# Side-chain swaps in a minibinder against an Xcc1710-like protein

The starting design is a 93-residue minibinder that lays two helices across its target, a bacterial Xcc1710-like domain-containing protein.

Target sequence: MLHQQSTPNVNTIRAIEPGRIKINDQFYDNSLLVTAEIIDNNWIVNKPEELTVEIIEELLNHQPEIIIIGSGLKHHFLDPMLTLTATQQGIGIEIMTTEAACHTYNILIGEDRDVLAALII

Starting binder sequence: NRLKELLKEERAKAALYFASSIQQNIKYYYKEKGPDDPEMKLRIAKSELKTAERVAKAIKKAAKEYGDEELKEVAEEILKEVIEELIDFFLSQ

Here is the predicted structure of the unmutated complex.
């Protein structure tokens, strides 16, 4: 008999401070990826200008419903050509300040949406 | 109580930030820097509408759960504005 039971804790952003973000009980001061299940604090993107098609494709490997990119302290427009692969897969992708991204992520995760936040710190 | 007030503020901030961001992104894509290919423009437009719908629906559901009628109306206006801008763009072609 196969029985799969889990009640995973969803990763929730608890504080946003200059230069760091608290997720659950821990602060992170590097750019990171966060989903309900995963925190990847080895994300090497430090500026929105560093975003490339290859980097976006790495985010898409997580197969979320929606990707929210936090661009840091200032809003930055995403080159529409970077969004084409996400669009072809039916995955939403938006860029906003990191503070906005954190708040948007929390609403989406709270409504049980499959969201990936890629947060430049 | 104070915790309830802070949660309301967080949700209001999220709605305002998202509304501002998606409005700016749509205007940028369609008025300034979108691709030249009409089929690709349509594909990007459909994706933006779907994303706005997903987020607006989540914000509206949270607003209803916590009784925040103003936030509910903001979520509905986000979707309406996105639809109107997309229609405007295609009618002006």
């Amino acid at each position: 008999m196969l029985h799969q039971q889990s009640t995973p804790n969803v990763n929730t952003i608890r504080a946003i401070e200059p230069g760091r973000i608290k997720i659950n009980d821990q602060f992170y001061d590097n750019s990171l990826l966060v989903t309900a299940e995963i925190i990847d604090n080895n994300w090497i993107v430090n500026k929105p200008e560093e975003l490339t098609v290859e980097i976006i494709e790495e985010l898409l490997n997580h197969q979320p419903e929606i990707i929210i990119i936090g661009s840091g302290l200032k809003h930055h427009f995403l080159d529409p050509m970077l969004t084409l692969t996400a669009t072809q897969q039916g995955i939403g992708i938006e860029i906003m300040t990191t503070e906005a991204a954190c708040h948007t992520y929390n609403i989406l995760i709270g409504e049980d949406r499959d969201v990936l936040a890629a947060l430049i710190i | 109580n104070r915790l309830k007030e802070l949660l309301k503020e967080e949700r209001a901030k999220a709605a305002l930030y998202f509304a501002s961001s998606i409005q700016q992104n749509i205007k940028y894509y369609y008025k300034e820097k979108g691709p030249d290919d009409p089929e690709m423009k349509l594909r990007i437009a459909k994706s933006e509408l779907k994303t706005a719908e997903r987020v607006a629906k989540a914000i509206k559901k949270a607003a209803k759960e916590y009784g925040d009628e103003e936030l509910k109306e903001v979520a509905e206006e986000i979707l309406k504005e996105v639809i109107e801008e997309l229609i405007d763009f295609f009618l002006s072609q």

The binder's first helix runs from target His103 past target Met96 to target Phe77 and Pro80. Its second runs back from target Leu84 and Thr87, over the strand carrying target Glu94, to target Ile107 and Glu111. Below, residues belong to the binder unless marked as the target's.

All structures and outcomes here are computed predictions, with no experiment to confirm them. Each variant is built on and compared with the working design, the best one so far.

## R43K and R54I

Arg43 grazes target Thr87 and Gln88, while Arg54 hydrogen-bonds to the backbone of target Glu65 and Gly90. Does the R43K, R54I variant hold the target more tightly? Seemingly not; its predicted grip stays similar, and the starting design stays in place.

Lys43 remains peripheral, and Ile54 rests against target Glu65 without the hydrogen bonds. Lys50 now bonds to the backbone of target Gly90, which may compensate.

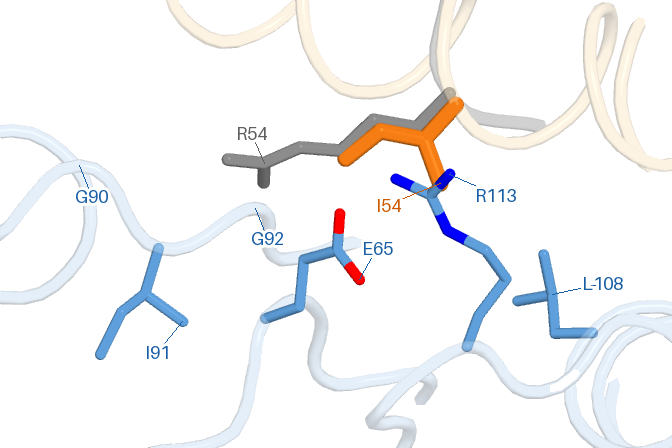
R54I near target Glu65 and Gly90, with the old side chain gray, the new one orange and target residues blue. Dashes in these pictures mark polar contacts in a single prediction; the text follows the consensus of the predictions, so the two can differ.

## R11L and Y28M

Arg11 only brushes target Ile107, whereas Tyr28 lies against target Phe77 and Pro80. Do R11L and Y28M reduce the binder's hold? Yes, the predicted hold is reduced, and both are dropped.

The variant has no reliable placement on the target. Losing an aromatic ring beside two target rings is a plausible cause, though the swaps cannot be separated.

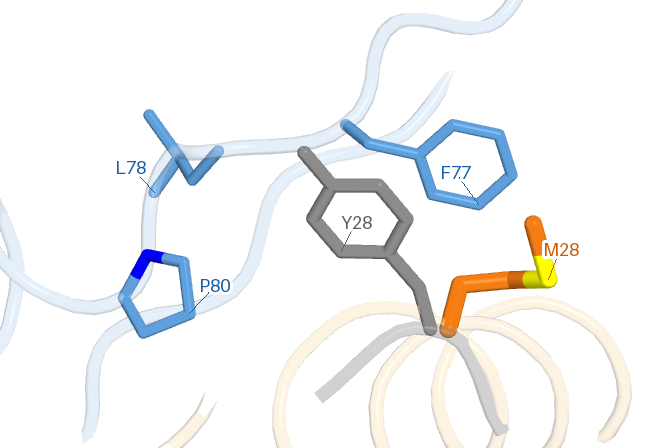
Y28M beside target Phe77, Leu78 and Pro80.

## P35S and V55M

Pro35, in the loop between the helices, skims target Pro80, and Val55 sits against target Leu108. Do P35S and V55M leave binding better or worse? Worse, by prediction, so neither is kept.

Ser35 makes no lasting contact, while Met55 spreads across target Thr104, Ile107 and Leu108. Gln24 gains contacts, but Ile22 and Tyr28 lose some packing and Lys61 loses its salt bridge. The longer methionine may nudge the binder out of position.

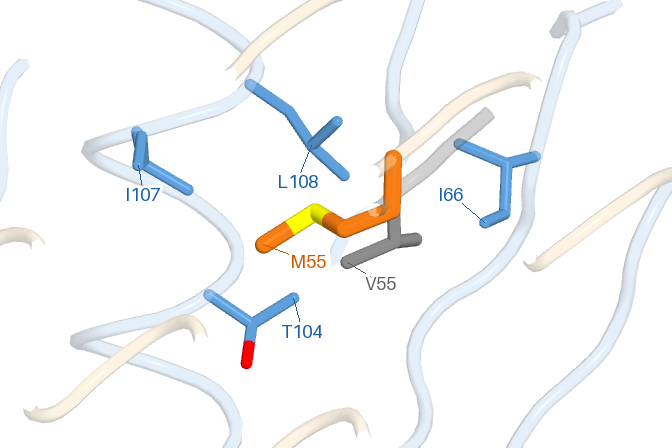
V55M among target Thr104, Ile107 and Leu108.

## M40V and S47N

Early in the second helix, Met40 leans on target Leu84 and Ser47 on target Thr87. Is the M40V, S47N variant an improvement? Yes, a predicted improvement, and it becomes the working design.

Val40 hardly reaches target Leu84. Asn47 stays against target Thr87 and adds a hydrogen bond to the backbone of target Ile91. The amide's longer reach could explain the gain, but neither swap is tested alone.

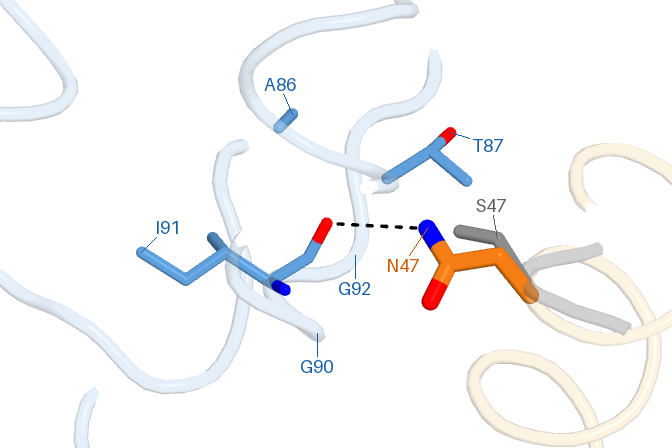
S47N near target Thr87 and Ile91.

## E10V and E48Y

Glu10 hydrogen-bonds to target His103, and Glu48 sits near the like charge of target Glu94. Were the binder to carry E10V and E48Y, how would it fare? Likely far worse than the working design, which stands.

No dependable bound arrangement emerges. Any relief from charge repulsion may be outweighed by tyrosine's bulk or by the valine, which cannot make that hydrogen bond and suits helices poorly.

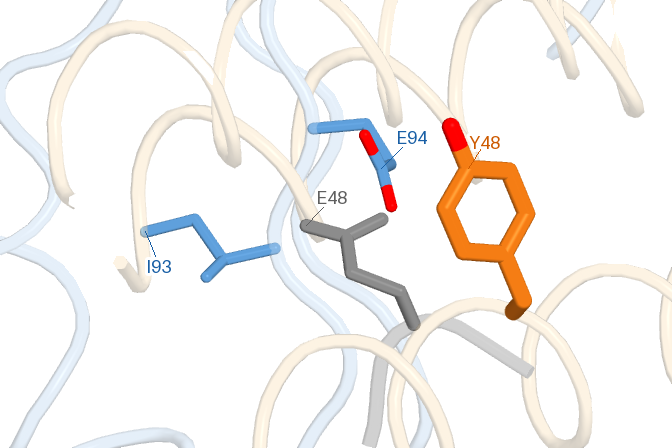
E48Y near target Ile93 and Glu94, with the variant laid onto the earlier design's pose.

## N25R and K61R

Asn25 hydrogen-bonds to target Glu94 at the center of the interface, and Lys61 touches target Glu111 near one end. Does the N25R, K61R variant hold on more tightly? Seemingly not; its predicted grip loosens sharply, and it is set aside.

The binder's position becomes uncertain. Arginine might look a good partner for a glutamate, but it may not fit where the short Asn25 sits.

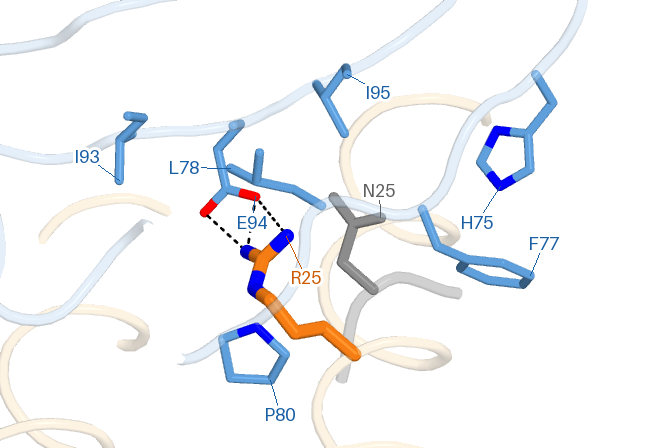
N25R among target His75, Phe77, Glu94 and Ile95.

## T51R

Thr51, midway along the second helix, nestles against target Ile66 and Gly92. Does T51R reduce the binder's hold? Yes, the computed hold is greatly reduced, so threonine stays.

There is no trustworthy pose to inspect. The helix passes close to the target's strands here, probably leaving too little room for a long, charged side chain.

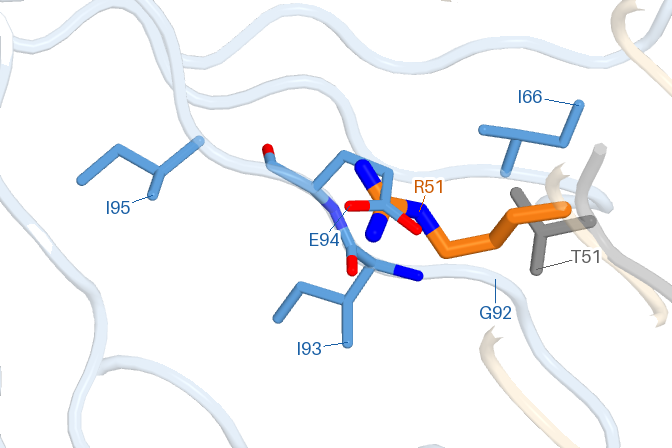
T51R near target Ile66, Gly92 and Glu94, with the variant laid onto the earlier design's pose.

## F18R and I44F

Phe18 covers target Glu94 and Met96, and Ile44 meets target Leu84. Do F18R and I44F leave binding better or worse? Far worse, the prediction says, and both are discarded.

The binder fails to settle convincingly. Arginine may bury a charge where a nonpolar ring sat, or Phe44 may crowd target Leu84; either could be responsible.

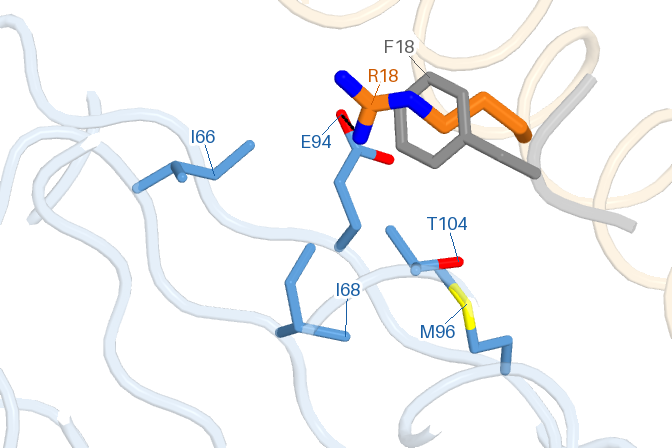
F18R near target Glu94, Met96 and Thr104.

## K61R

Lys61 lies against target Glu111. Is K61R alone an improvement? No, its predicted binding is on par, and lysine stays.

Arg61 forms a salt bridge with target Glu111 but also approaches the positive target Arg113, so the effects may cancel. This result points to N25R as the likely source of harm in the earlier pair.

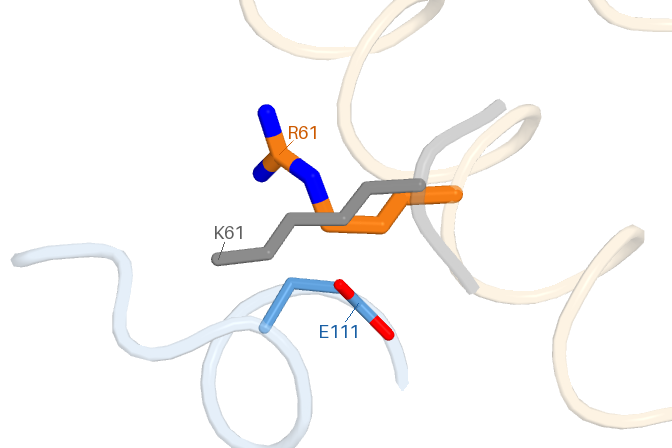
K61R beside target Glu111.

## S21R

Ser21 hydrogen-bonds to the backbone of target Ile95 and touches target Met96. Were the binder to carry S21R, how would it fare? Likely worse, so serine is retained.

Arg21 keeps the backbone bond and reaches target His75 and Phe77. Elsewhere, Ala14, Val55 and Ala58 lose contact with target Ile107, Leu108 and Arg113, respectively. Making room for arginine may lift that end of the interface.

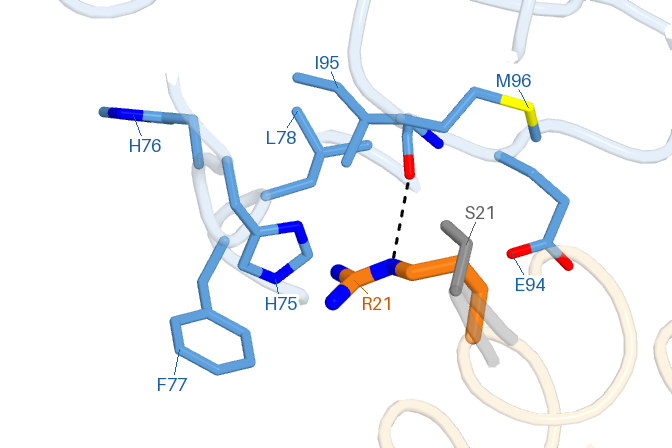
S21R near target His75, Phe77, Ile95 and Met96.

## E65R

The binder's Glu65, late in the second helix, sits close to the similarly negative target Glu111. Does the E65R variant hold on more tightly? Seemingly yes, by prediction, and the swap joins the working design.

Arg65 makes a salt bridge with target Glu111 and a hydrogen bond to the backbone of target Gly110. Turning repulsion into attraction probably explains the gain, despite some packing lost at Ala14 and Ser21.

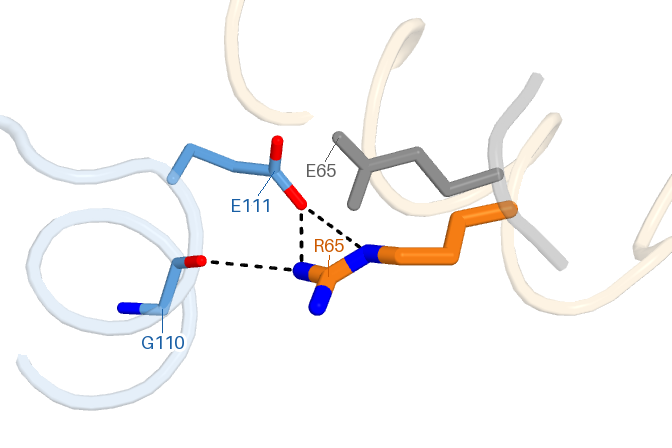
E65R beside target Gly110 and Glu111.

## A58R and K61I

Ala58 and Lys61 both rest on target Glu111. Do A58R and K61I reduce the binder's hold? Yes, the modelled hold is reduced, and neither carries forward.

Arg58 forms salt bridges with target Glu65 and Asp112 and touches target Leu108, while Ile61 still meets target Glu111. These contacts look favorable and do not explain the decline.

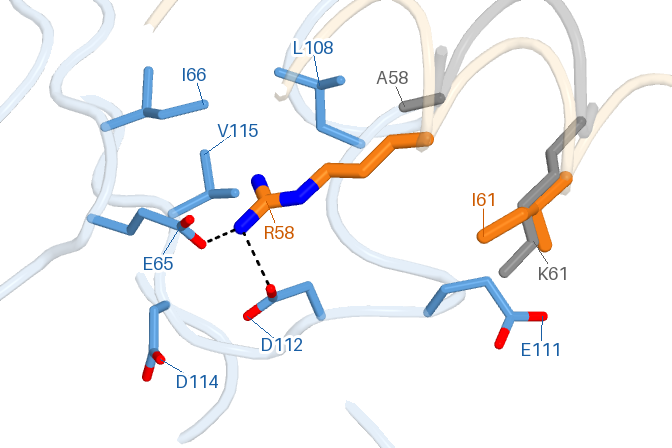
A58R and K61I near target Glu65, Leu108, Glu111 and Asp112.

## A14H and R54N

Ala14 sits against target His103, and Arg54 hydrogen-bonds to the backbone of target Glu65. Do A14H and R54N leave binding better or worse? Much worse in the prediction, so the working design is unchanged.

His14 adds a hydrogen bond to target His103, but Glu10 loses its packing there. Asn54 gives up the backbone bond and merely grazes target Arg113. Since an earlier variant tolerates isoleucine at 54, crowding at 14 is a reasonable suspect, although asparagine may carry its own cost.

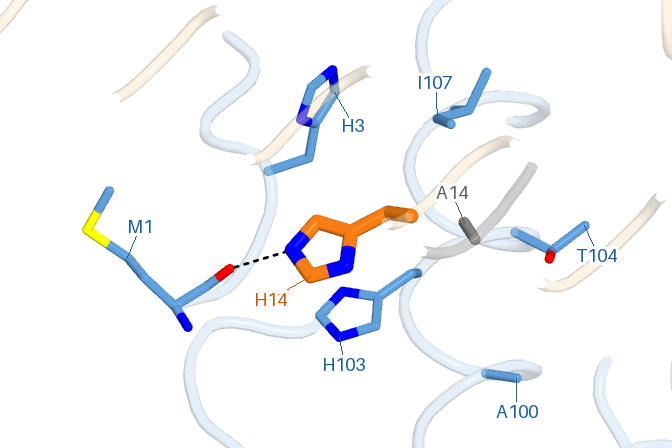
A14H near target Ala100, His103 and Ile107.

## A14S and T51S

Ala14 touches target His103, while Thr51 now lies on target Gly92 and Glu94. Is the A14S, T51S variant an improvement? No, it is a predicted step backward and is left behind.

Ser14 contacts target His103 and Ile107, and Ser51 hydrogen-bonds to target Glu94. Tyr17 gains a hydrogen bond, while Ser21 and Gln24 each lose one. This mixed picture gives no clear cause, though threonine's methyl group or alanine's preference for helices may matter.

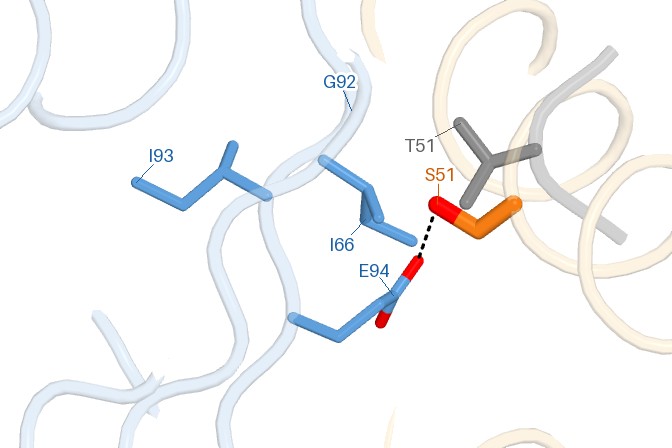
T51S near target Ile66, Gly92 and Glu94.

## N47R and A62I

Asn47 touches target Thr87 and Gly90 and bonds to the backbone of target Ile91. Ala62 meets target Glu111, hydrogen-bonding through its own backbone. Were the binder to carry N47R and A62I, how would it fare? Likely far better, and both enter the working design.

Arg47 hydrogen-bonds to target Thr83 and Thr87 and lies along target Gly92 and Ile93. Ile62 makes a nonpolar contact with target Ile107, and Tyr17 gains a hydrogen bond to target Glu99. Both new side chains appear to suit their surroundings, so the credit belongs to the pair.

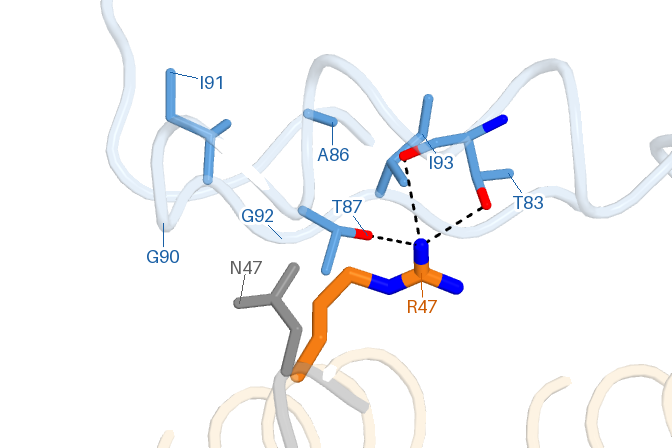
N47R among target Thr83, Thr87, Gly92 and Ile93.

## E10Y and R47N

Glu10 now only skims target His103, while Arg47 bonds to target Thr83 and Thr87. Does the E10Y, R47N variant hold on more tightly? Seemingly not; its computed grip is far looser, and both swaps are dropped.

The binder cannot be placed with confidence. Losing arginine's hydrogen bonds may hurt, but asparagine served at 47 in earlier working designs, so the tyrosine may also contribute.

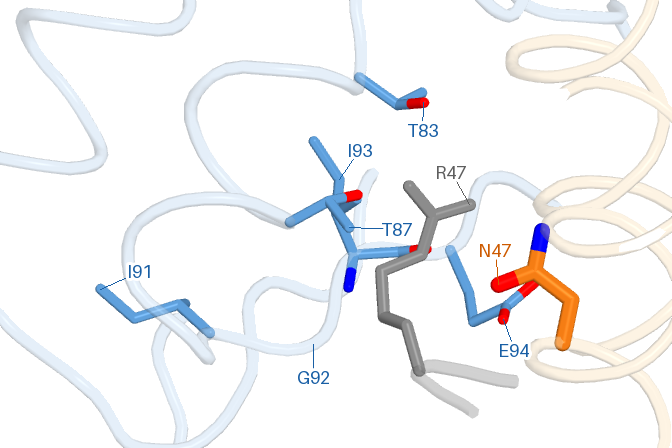
R47N near target Thr83, Thr87 and Ile91, with the variant laid onto the earlier design's pose.

## E10Y

Here only Glu10 changes, with its glancing contact on target His103. Does E10Y reduce the binder's hold? Yes, the predicted hold falls steeply, and glutamate stays.

Tyr10 presses on target His103 and hydrogen-bonds to it. Ser21 and Gln24 regain hydrogen bonds, but Tyr17 loses its bond to target Glu99 and Asn25 its bond to target His75. The ring may shift the first helix. Because E10Y is so damaging alone, the previous variant cannot reveal what Arg47 is worth.

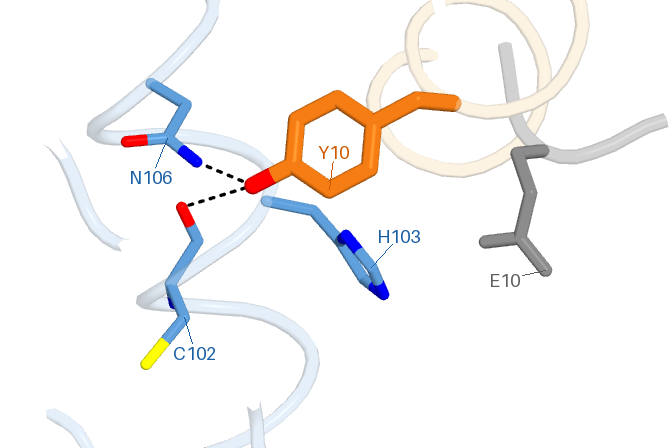
E10Y near target Cys102, His103 and Asn106.

## What this target wants from a binder

The best design carries M40V, S47R (by way of asparagine), A62I and E65R. It is predicted to bind far better than the start, with a confidently modelled interface.

Final binder sequence: NRLKELLKEERAKAALYFASSIQQNIKYYYKEKGPDDPEVKLRIAKRELKTAERVAKAIKKIAKRYGDEELKEVAEEILKEVIEELIDFFLSQ

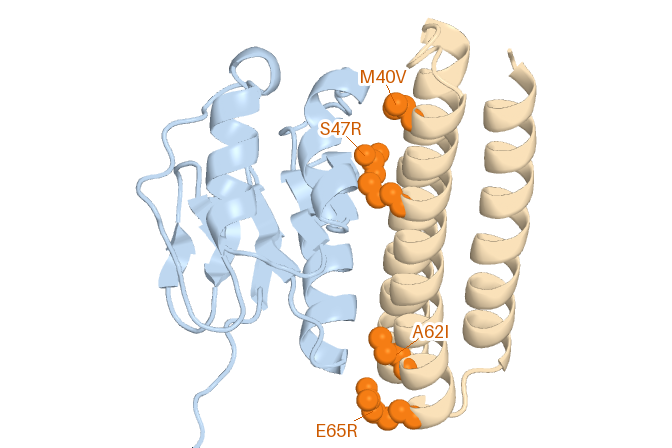
The final complex, with the target pale blue, the binder pale orange and side chains that differ from the start as orange spheres.

At the center, the predictions favor compact side chains facing the target's strand: Ser21, a hydrogen-bonding Asn25, and Thr51. Around them, they favor keeping nonpolar packing, with Phe18 on target Thr104, Tyr28 on target Phe77, Ile44 on target Leu84 and Val55 on target Leu108, though that evidence comes from paired swaps. Tyr17, never varied, covers target Glu99, Ala100 and His103.

The predicted gains all lie on the second helix. The clearest is a positive side chain at 65, opposite target Glu111. The largest combines a long hydrogen-bond donor at 47, reaching target Thr83 and Thr87, with a branched nonpolar residue at 62 against target Ile107.

The predictions disfavor arginine at 21, 51 and probably 25, tyrosine at 10 and, less certainly, replacing Ala14. They also caution against judging a swap by its own new contacts, since several variants gain hydrogen bonds or salt bridges and still fare worse overall.